# Binding the DUF4406 domain-containing protein of Enterocloster clostridioformis

Target sequence: MCGIPMVATETEAEAQVTQEARPPGNRSEESTSTGTAKKIFVCSPYRPMSETEESRKTELEANLHRARTACRILSTLGFMPLAPHLYFTTFLNDGDKKERADGIRFGMRWLEEADEVWVFGGTISEGMAAEIAKAKELGKTVRSL

Starting minibinder: MSYSQIEVEVLVQILKILMEKMGLDEENFDKMSEEKKRQYRTFSAFIRIIKKNGGDLDDPKYQKMFAYVRKKVQ

Predicted structure:
Amino acid sequence: MCGIPMVATETEAEAQVTQEARPPGNRSEESTSTGTAKKIFVCSPYRPMSETEESRKTELEANLHRARTACRILSTLGFMPLAPHLYFTTFLNDGDKKERADGIRFGMRWLEEADEVWVFGGTISEGMAAEIAKAKELGKTVRSL
Amino acid sequence: MSYSQIEVEVLVQILKILMEKMGLDEENFDKMSEEKKRQYRTFSAFIRIIKKNGGDLDDPKYQKMFAYVRKKVQ
């Protein structure tokens, strides 16, 4: 029993997008003949900056939702999203100095593997700025708006 | 299905990035490769979803491209 279905719904526009990303069973043989998907590093906010505990919690939820949404859409489009702040924070405590440093170090390793970096969100945090700077040092394309 | 404002914002950002990568194409739609046709259909679907959910497609930098995509995929 799944509480929240996939977003593939019956709307006309969503049907068109779903048709482009057909379920594997319907197009598996044709879609598996190509090379590896482009790896896109998802650069977006994680750590909340709000002043109160309640607003920090809301901000964190929004930041996570933004990153998950980006990853989901990229996956549907055939990209492989790399989002360290969605993965390492599930078992590393971002509030612990050592564990945060480890998560950042591991995330930079994933950045090295990415083909491109795409920046989401309106504000560039210190962590995002470091990722963007590293990407430029590595000669990676950085796309932002 | 409805989209949250965060989801709509992400859709707009991804659409803009993809459109910049592709650029405007004067080639007739019928003569495009299947991959390029698929990209235009995807852009059209994004535009429809964004508009249905009150998203902002008014950025003048992209207006010409949005109109072009809608015309190409009719």

All structures and binding outcomes described here are computed predictions, and none comes from an experiment.

## The first and second binder helices

Step 1 combines E to D at position 7 and E to Q at position 20, in the binder's first helix, with F to I at position 46 in its second. Swapped into the starting design, these replacements impair predicted binding. D7 keeps a hydrogen bond to target H65, adds one to T69 and pairs with R72. However, F46 lies against the target's hydrophobic I73 and L77, whereas I46 only grazes target V17. The lost packing may outweigh the polar gains. The starting design remains the incumbent, the best so far.

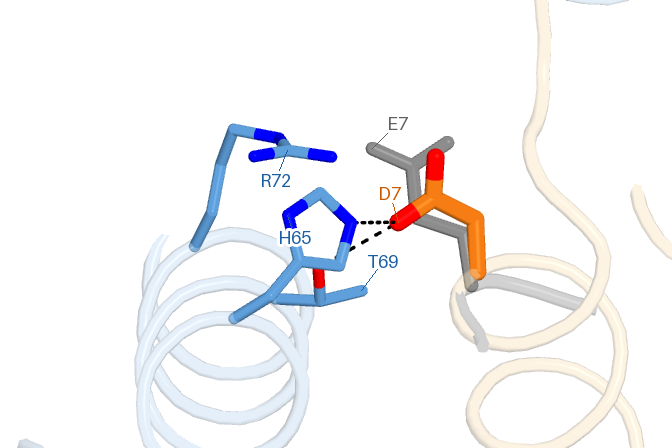
E to D at position 7, with the old side chain gray, the new one orange, and target H65, T69 and R72 blue. Each close-up shows one of several predicted models, with close polar atoms joined by dashes; the text follows the consensus of the predictions, so the two can differ.

In step 2, R to Q at position 48, in the second helix, leaves predicted binding about as it is. Both side chains merely brush target A13, so the positive charge seems to contribute little. The incumbent keeps R48.

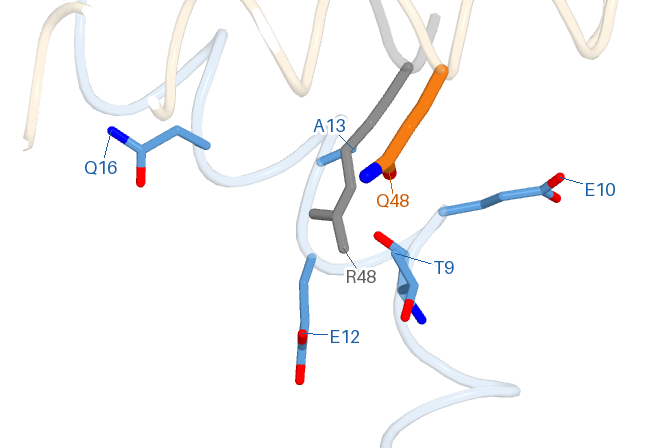
R to Q at position 48, with target E12, A13 and Q16.

## The first helix and target W118 and F120

Step 3 brings E to M at position 7, I to H at position 14 and K to E at position 52. Under this variant, the modelled interaction is strongly disfavoured, and the binder cannot be placed reliably. In the incumbent, I14 sits among target I73, W118 and F120. Burying polar histidine there is a plausible cause, though methionine also cannot reproduce E7's hydrogen bond. K52, in the second helix, has no lasting contact to lose.

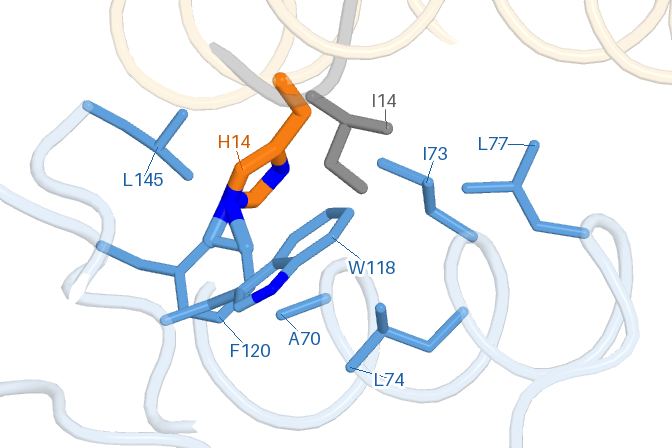
I to H at position 14, with target I73, L74, W118 and F120.

Step 4, I to Q at position 17: a worse binder by prediction. Both residues lie against target W118 and R143. Since the partners are unchanged, the likely difference is chemical: a polar amide suits an indole ring and the aliphatic stem of arginine less well than a branched hydrocarbon does.

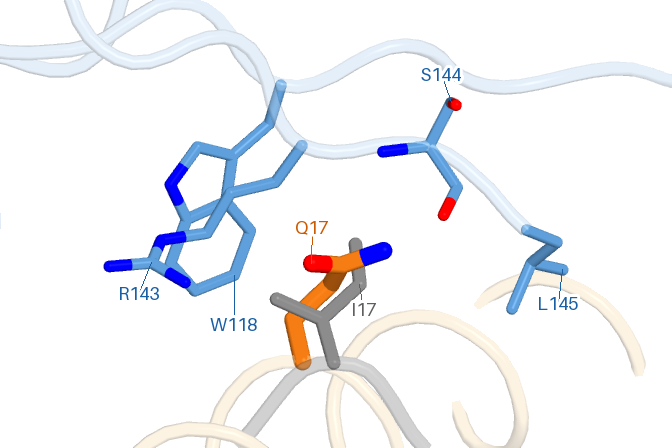
I to Q at position 17, with target W118 and R143.

The predicted outcome of step 5, V to W at position 10, is a loss of binding. Valine nestles among target R66, T69, A70 and F120. Tryptophan gives up T69, the binder moves, and its I6 leaves target A62 and H65. Despite new contacts elsewhere, the site appears too tight for so large a ring.

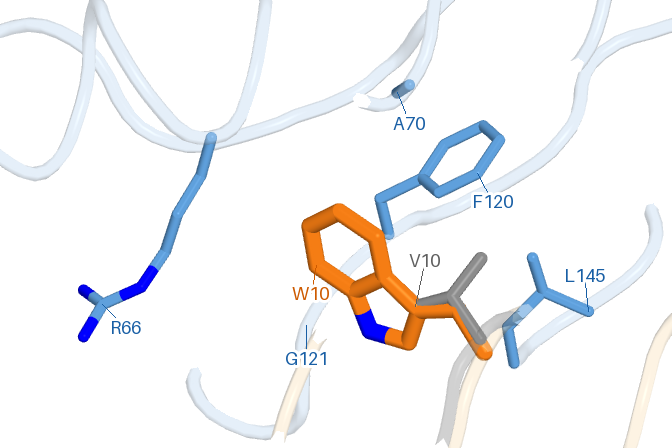
V to W at position 10, with the old binder laid onto the new pose beside target R66, A70 and F120.

## The polar flanks and the second helix

Step 6 combines E to T at position 7, Q to E at position 13 and Q to M at position 39. Swapped into the incumbent, they boost predicted binding, and all are carried forward. T7 keeps the hydrogen bond to target H65 with a shorter side chain. E13 stays against target F120 and hydrogen-bonds to the backbone of G121, while M39, in the second helix, has no regular partner. As the binder resettles, its Y3 engages target H65 and its E9 forms a salt bridge with target R66. The gain belongs to the set, since no replacement is tested alone.

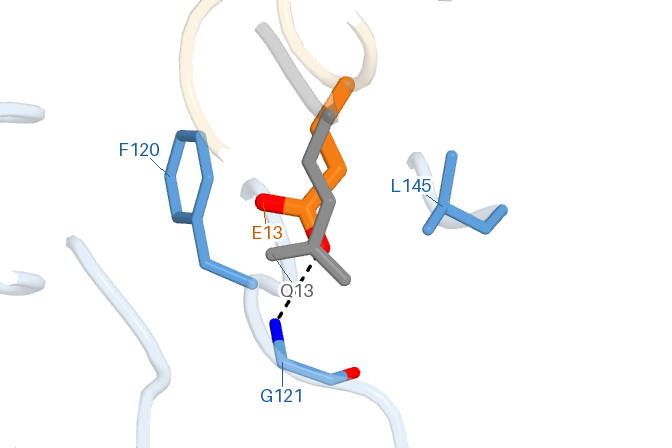
Q to E at position 13, with target F120, G121 and L145.

In step 7, S to K at position 4, E to Q at position 13 and E to P at position 34 together leave computed binding essentially unchanged, and the incumbent stays. Q13 also bonds to the backbone of target G121 and touches F120 and L145, suggesting that a negative charge is not essential here. K4, early in the first helix, only skims target T11, and P34, in the second, stays out of the interface.

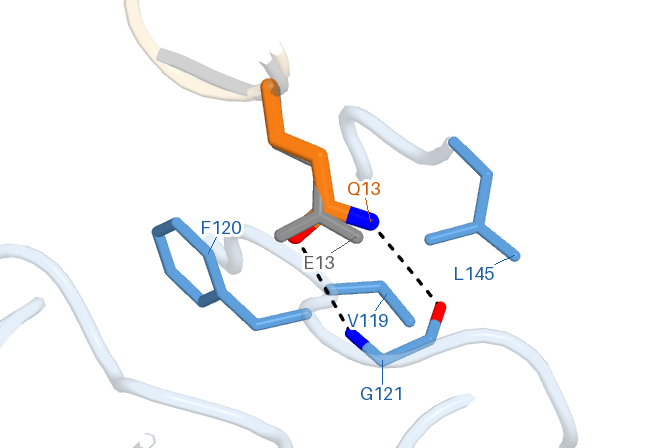
E to Q at position 13, with target F120, G121 and L145.

Step 8 brings I to V at position 6, E to F at position 13 and K to E at position 52. Under this variant, interaction is predicted to be heavily disfavoured. The shorter V6 no longer reaches target A62. F13 covers target F120 and L145, but its ring cannot hydrogen-bond to G121, and E52 drops the bond that K52 now makes to target Q16. Each replacement removes something, so the cost may be shared.

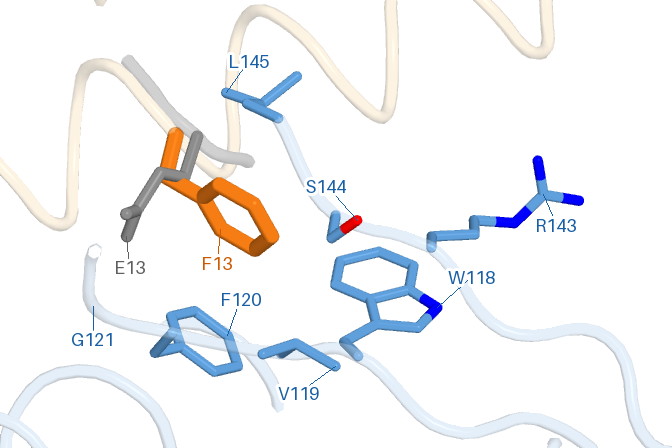
E to F at position 13, with target F120, G121 and L145.

Step 9, M to Y at position 39, F to L at position 46 and K to H at position 52, all in the second helix: a worse predicted binder. L46 touches target V17 and A21 but misses I73 and L77, which phenylalanine reaches. H52 trades the hydrogen bond to target Q16 for a glancing contact, and Y39 finds no partner. As in step 1, losing the ring at position 46 accompanies a decline.

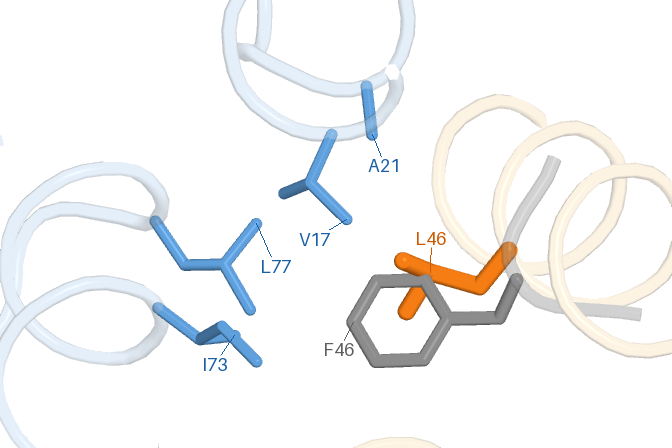
F to L at position 46, with target V17, A21, I73 and L77.

## Around target I73 and L77

The outcome of step 10, L to F at position 11 in the first helix, is a gain in predicted binding, and F11 joins the incumbent. Leucine touches target V17 and I73, phenylalanine only I73. The binder reseats, bringing its I14 onto target L74 and its L18 onto target W118, while its second helix loses contacts. This replacement stands alone and earns the credit, perhaps because the ring settles the first helix more fully onto the hydrophobic surface.

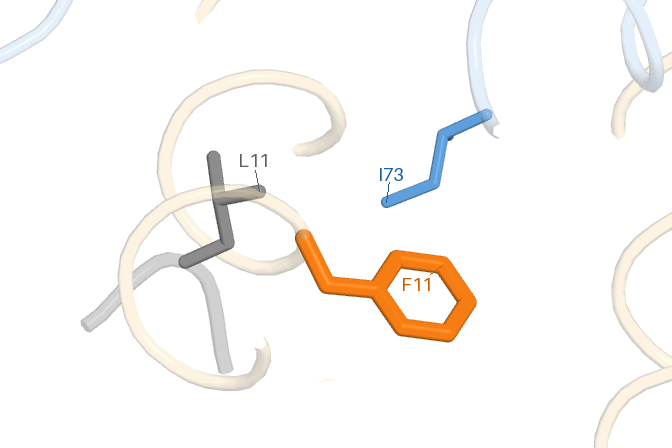
L to F at position 11, with the old binder laid onto the new pose beside target I73.

Step 11 combines E to D at position 13, T to E at position 42 and K to Y at position 71, one in each helix. Introduced into the incumbent, they improve modelled binding, and all are kept. D13 rests on target F120 and L145 without the bond to G121. Neither E42 nor Y71 holds the target, although K71 bonds to the backbone of target E20 beforehand. The binder also moves and loses its contacts with target M6. These changes in contact do not explain the gain.

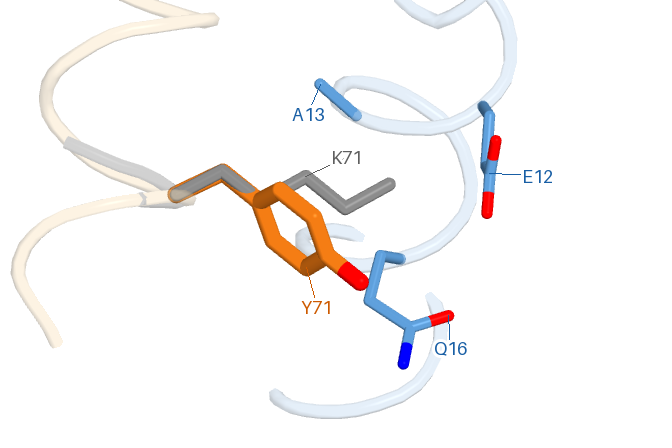
K to Y at position 71, with the old binder laid onto the new pose beside target E12, A13 and Q16.

In step 12, F to L at position 46, now by itself, greatly weakens predicted binding. In this incumbent F46 has no persistent target partner, whereas L46 touches target V17. Binder E42 comes near the like-charged target E20, but binder K61 gains a salt bridge with target E14, so the contacts offer no clear explanation. The ring may instead support the binder's own helical bundle.

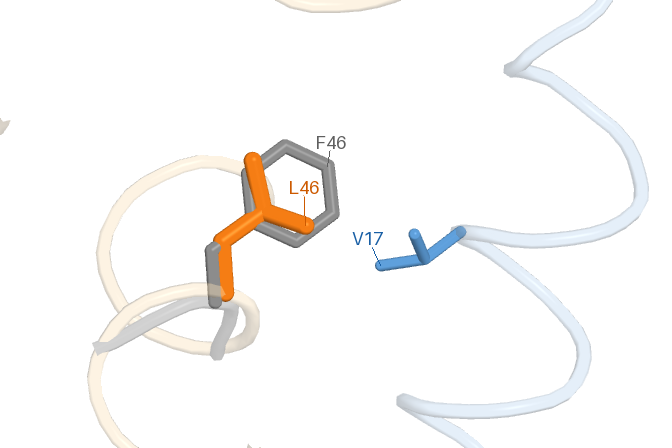
F to L at position 46, with the old binder laid onto the new pose beside target V17.

Step 13 brings D to E at position 13, L to K at position 18 and R to K at position 70. Under this variant, the computed interaction is sharply disfavoured, even though E13 restores the bond to target G121. L18 fits against target F79 and W118, which the charged K18 scarcely meets. In the third helix, K70 stays on target L77 but lacks arginine's hydrogen bond to the backbone of T76. Either loss could matter.

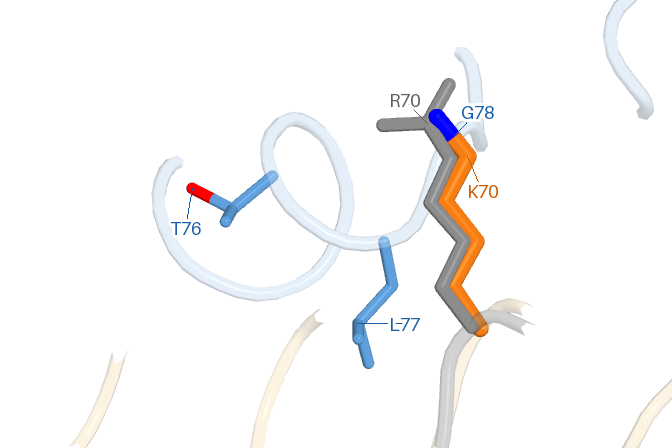
R to K at position 70, with the old binder laid onto the new pose beside target T76, L77 and G78.

Step 14, F to Y at position 11, E to L at position 42 and V to Y at position 69: a far worse binder in the prediction. Y11 still meets target I73. L42 reaches target V17, E20 and L77, while Y69 forfeits valine's contact with L77. In the altered pose, binder T7, I14 and I17 lose target T69, L74 and L145, respectively. New second-helix contacts seem poor compensation for loosening the first and third helices.

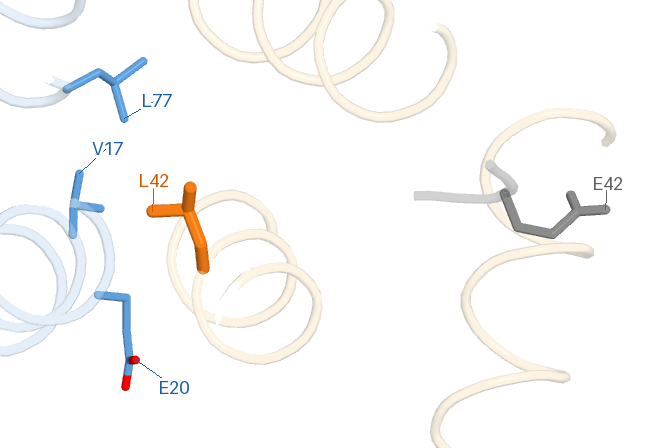
E to L at position 42, with the old binder laid onto the new pose beside target V17, E20 and L77.

## The rim and the centre of the interface

Step 15 makes R to H at position 38, R to N at position 48 and Y to L at position 71. The predicted outcome is no real change in binding, and the incumbent stands. The binder moves, but none of these second- and third-helix positions engages the target consistently before or after, which fits their apparent tolerance.

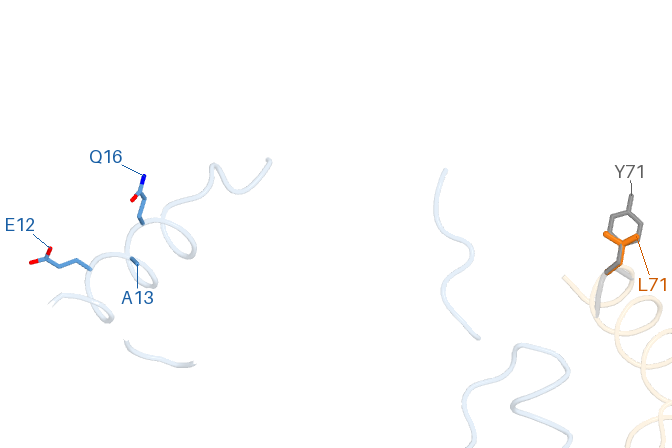
Y to L at position 71, with target E12, A13 and Q16.

Step 16 combines F to Y at position 11, D to M at position 13 and I to Y at position 14. Swapped into the incumbent, they severely impair predicted binding, and no dependable arrangement of the complex emerges. The incumbent's I14 is surrounded by target I73, L74, W118 and F120, where a bulky ring bearing a hydroxyl probably fits badly. Step 3 also replaces I14 and yields no reliable complex, though neither step isolates that position.

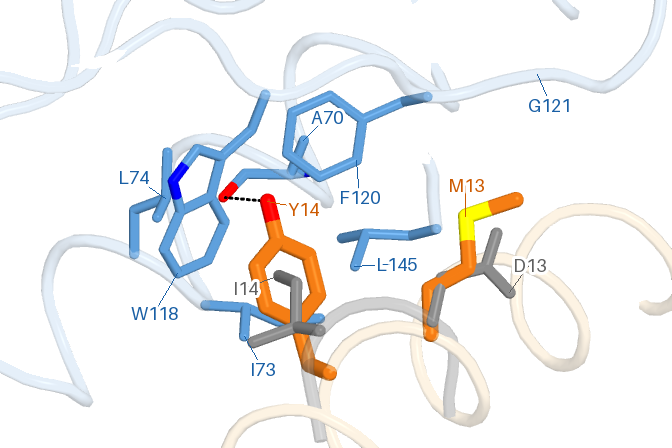
I to Y at position 14 and D to M at position 13, with target I73, L74, W118, F120 and L145.

In step 17, K to M at position 21, I to A at position 50 and Y to K at position 71 leave expected binding much as it is, and they are not kept. K21, in the first helix, forms a salt bridge with target E116 but lies near the positive R143. M21 removes both attraction and repulsion and leans on target W118 and R143, possibly an even exchange. Positions 50 and 71 remain without a stable partner.

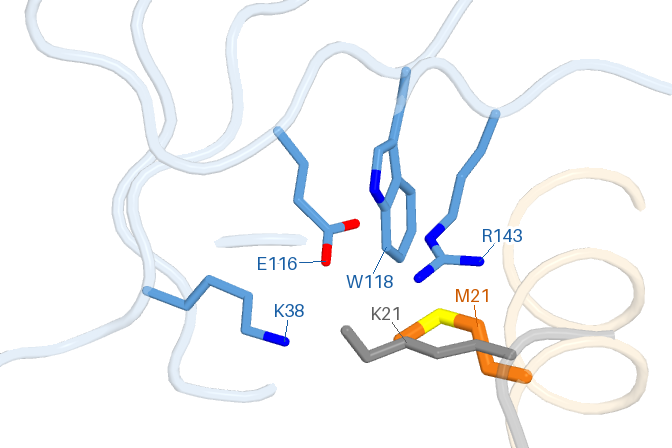
K to M at position 21, with target K38, E116, W118 and R143.

## The interface as a whole

The best design is the incumbent from step 11, predicted to bind far better than the start and modelled with a confident interface. It differs from the start at T7, F11, D13, M39, E42 and Y71.

Final sequence: MSYSQITVEVFVDILKILMEKMGLDEENFDKMSEEKKRMYREFSAFIRIIKKNGGDLDDPKYQKMFAYVRYKVQ

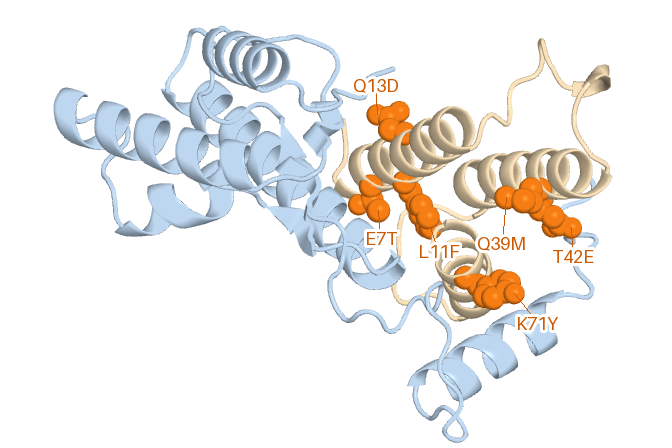
The final complex, with the target pale blue, the binder pale orange and the side chains that differ from the start as orange spheres.

The predictions favour a first helix with a closely fitted hydrophobic face. Position 10 suits a compact valine beside target A70 and F120, and position 11 suits phenylalanine against target I73. Aliphatic I14, I17 and L18 cover the patch around target W118. Single replacements support the choices at 10, 11 and 17, while those at 14 and 18 are inferred from combinations.

On the flanks, the favoured design has polar side chains, with T7 bonding to target H65 and D13 beside target F120 and L145. Its third helix lays F66, V69 and R70 against target L77, with R70 also bonding to the backbone of target T76, and its loop residue D58 pairs with target R72. Phenylalanine is preferred at binder position 46 even without direct contact, whereas positions 38, 48 and 71 appear tolerant.

The predictions argue against bulk at position 10, a polar residue at 17 and loss of the ring at 46. Less directly, they disfavour polar rings at 11 or 14 and a charge at 18. Added contacts alone are a poor guide: the favoured designs keep the first helix's hydrophobic face well seated on the target.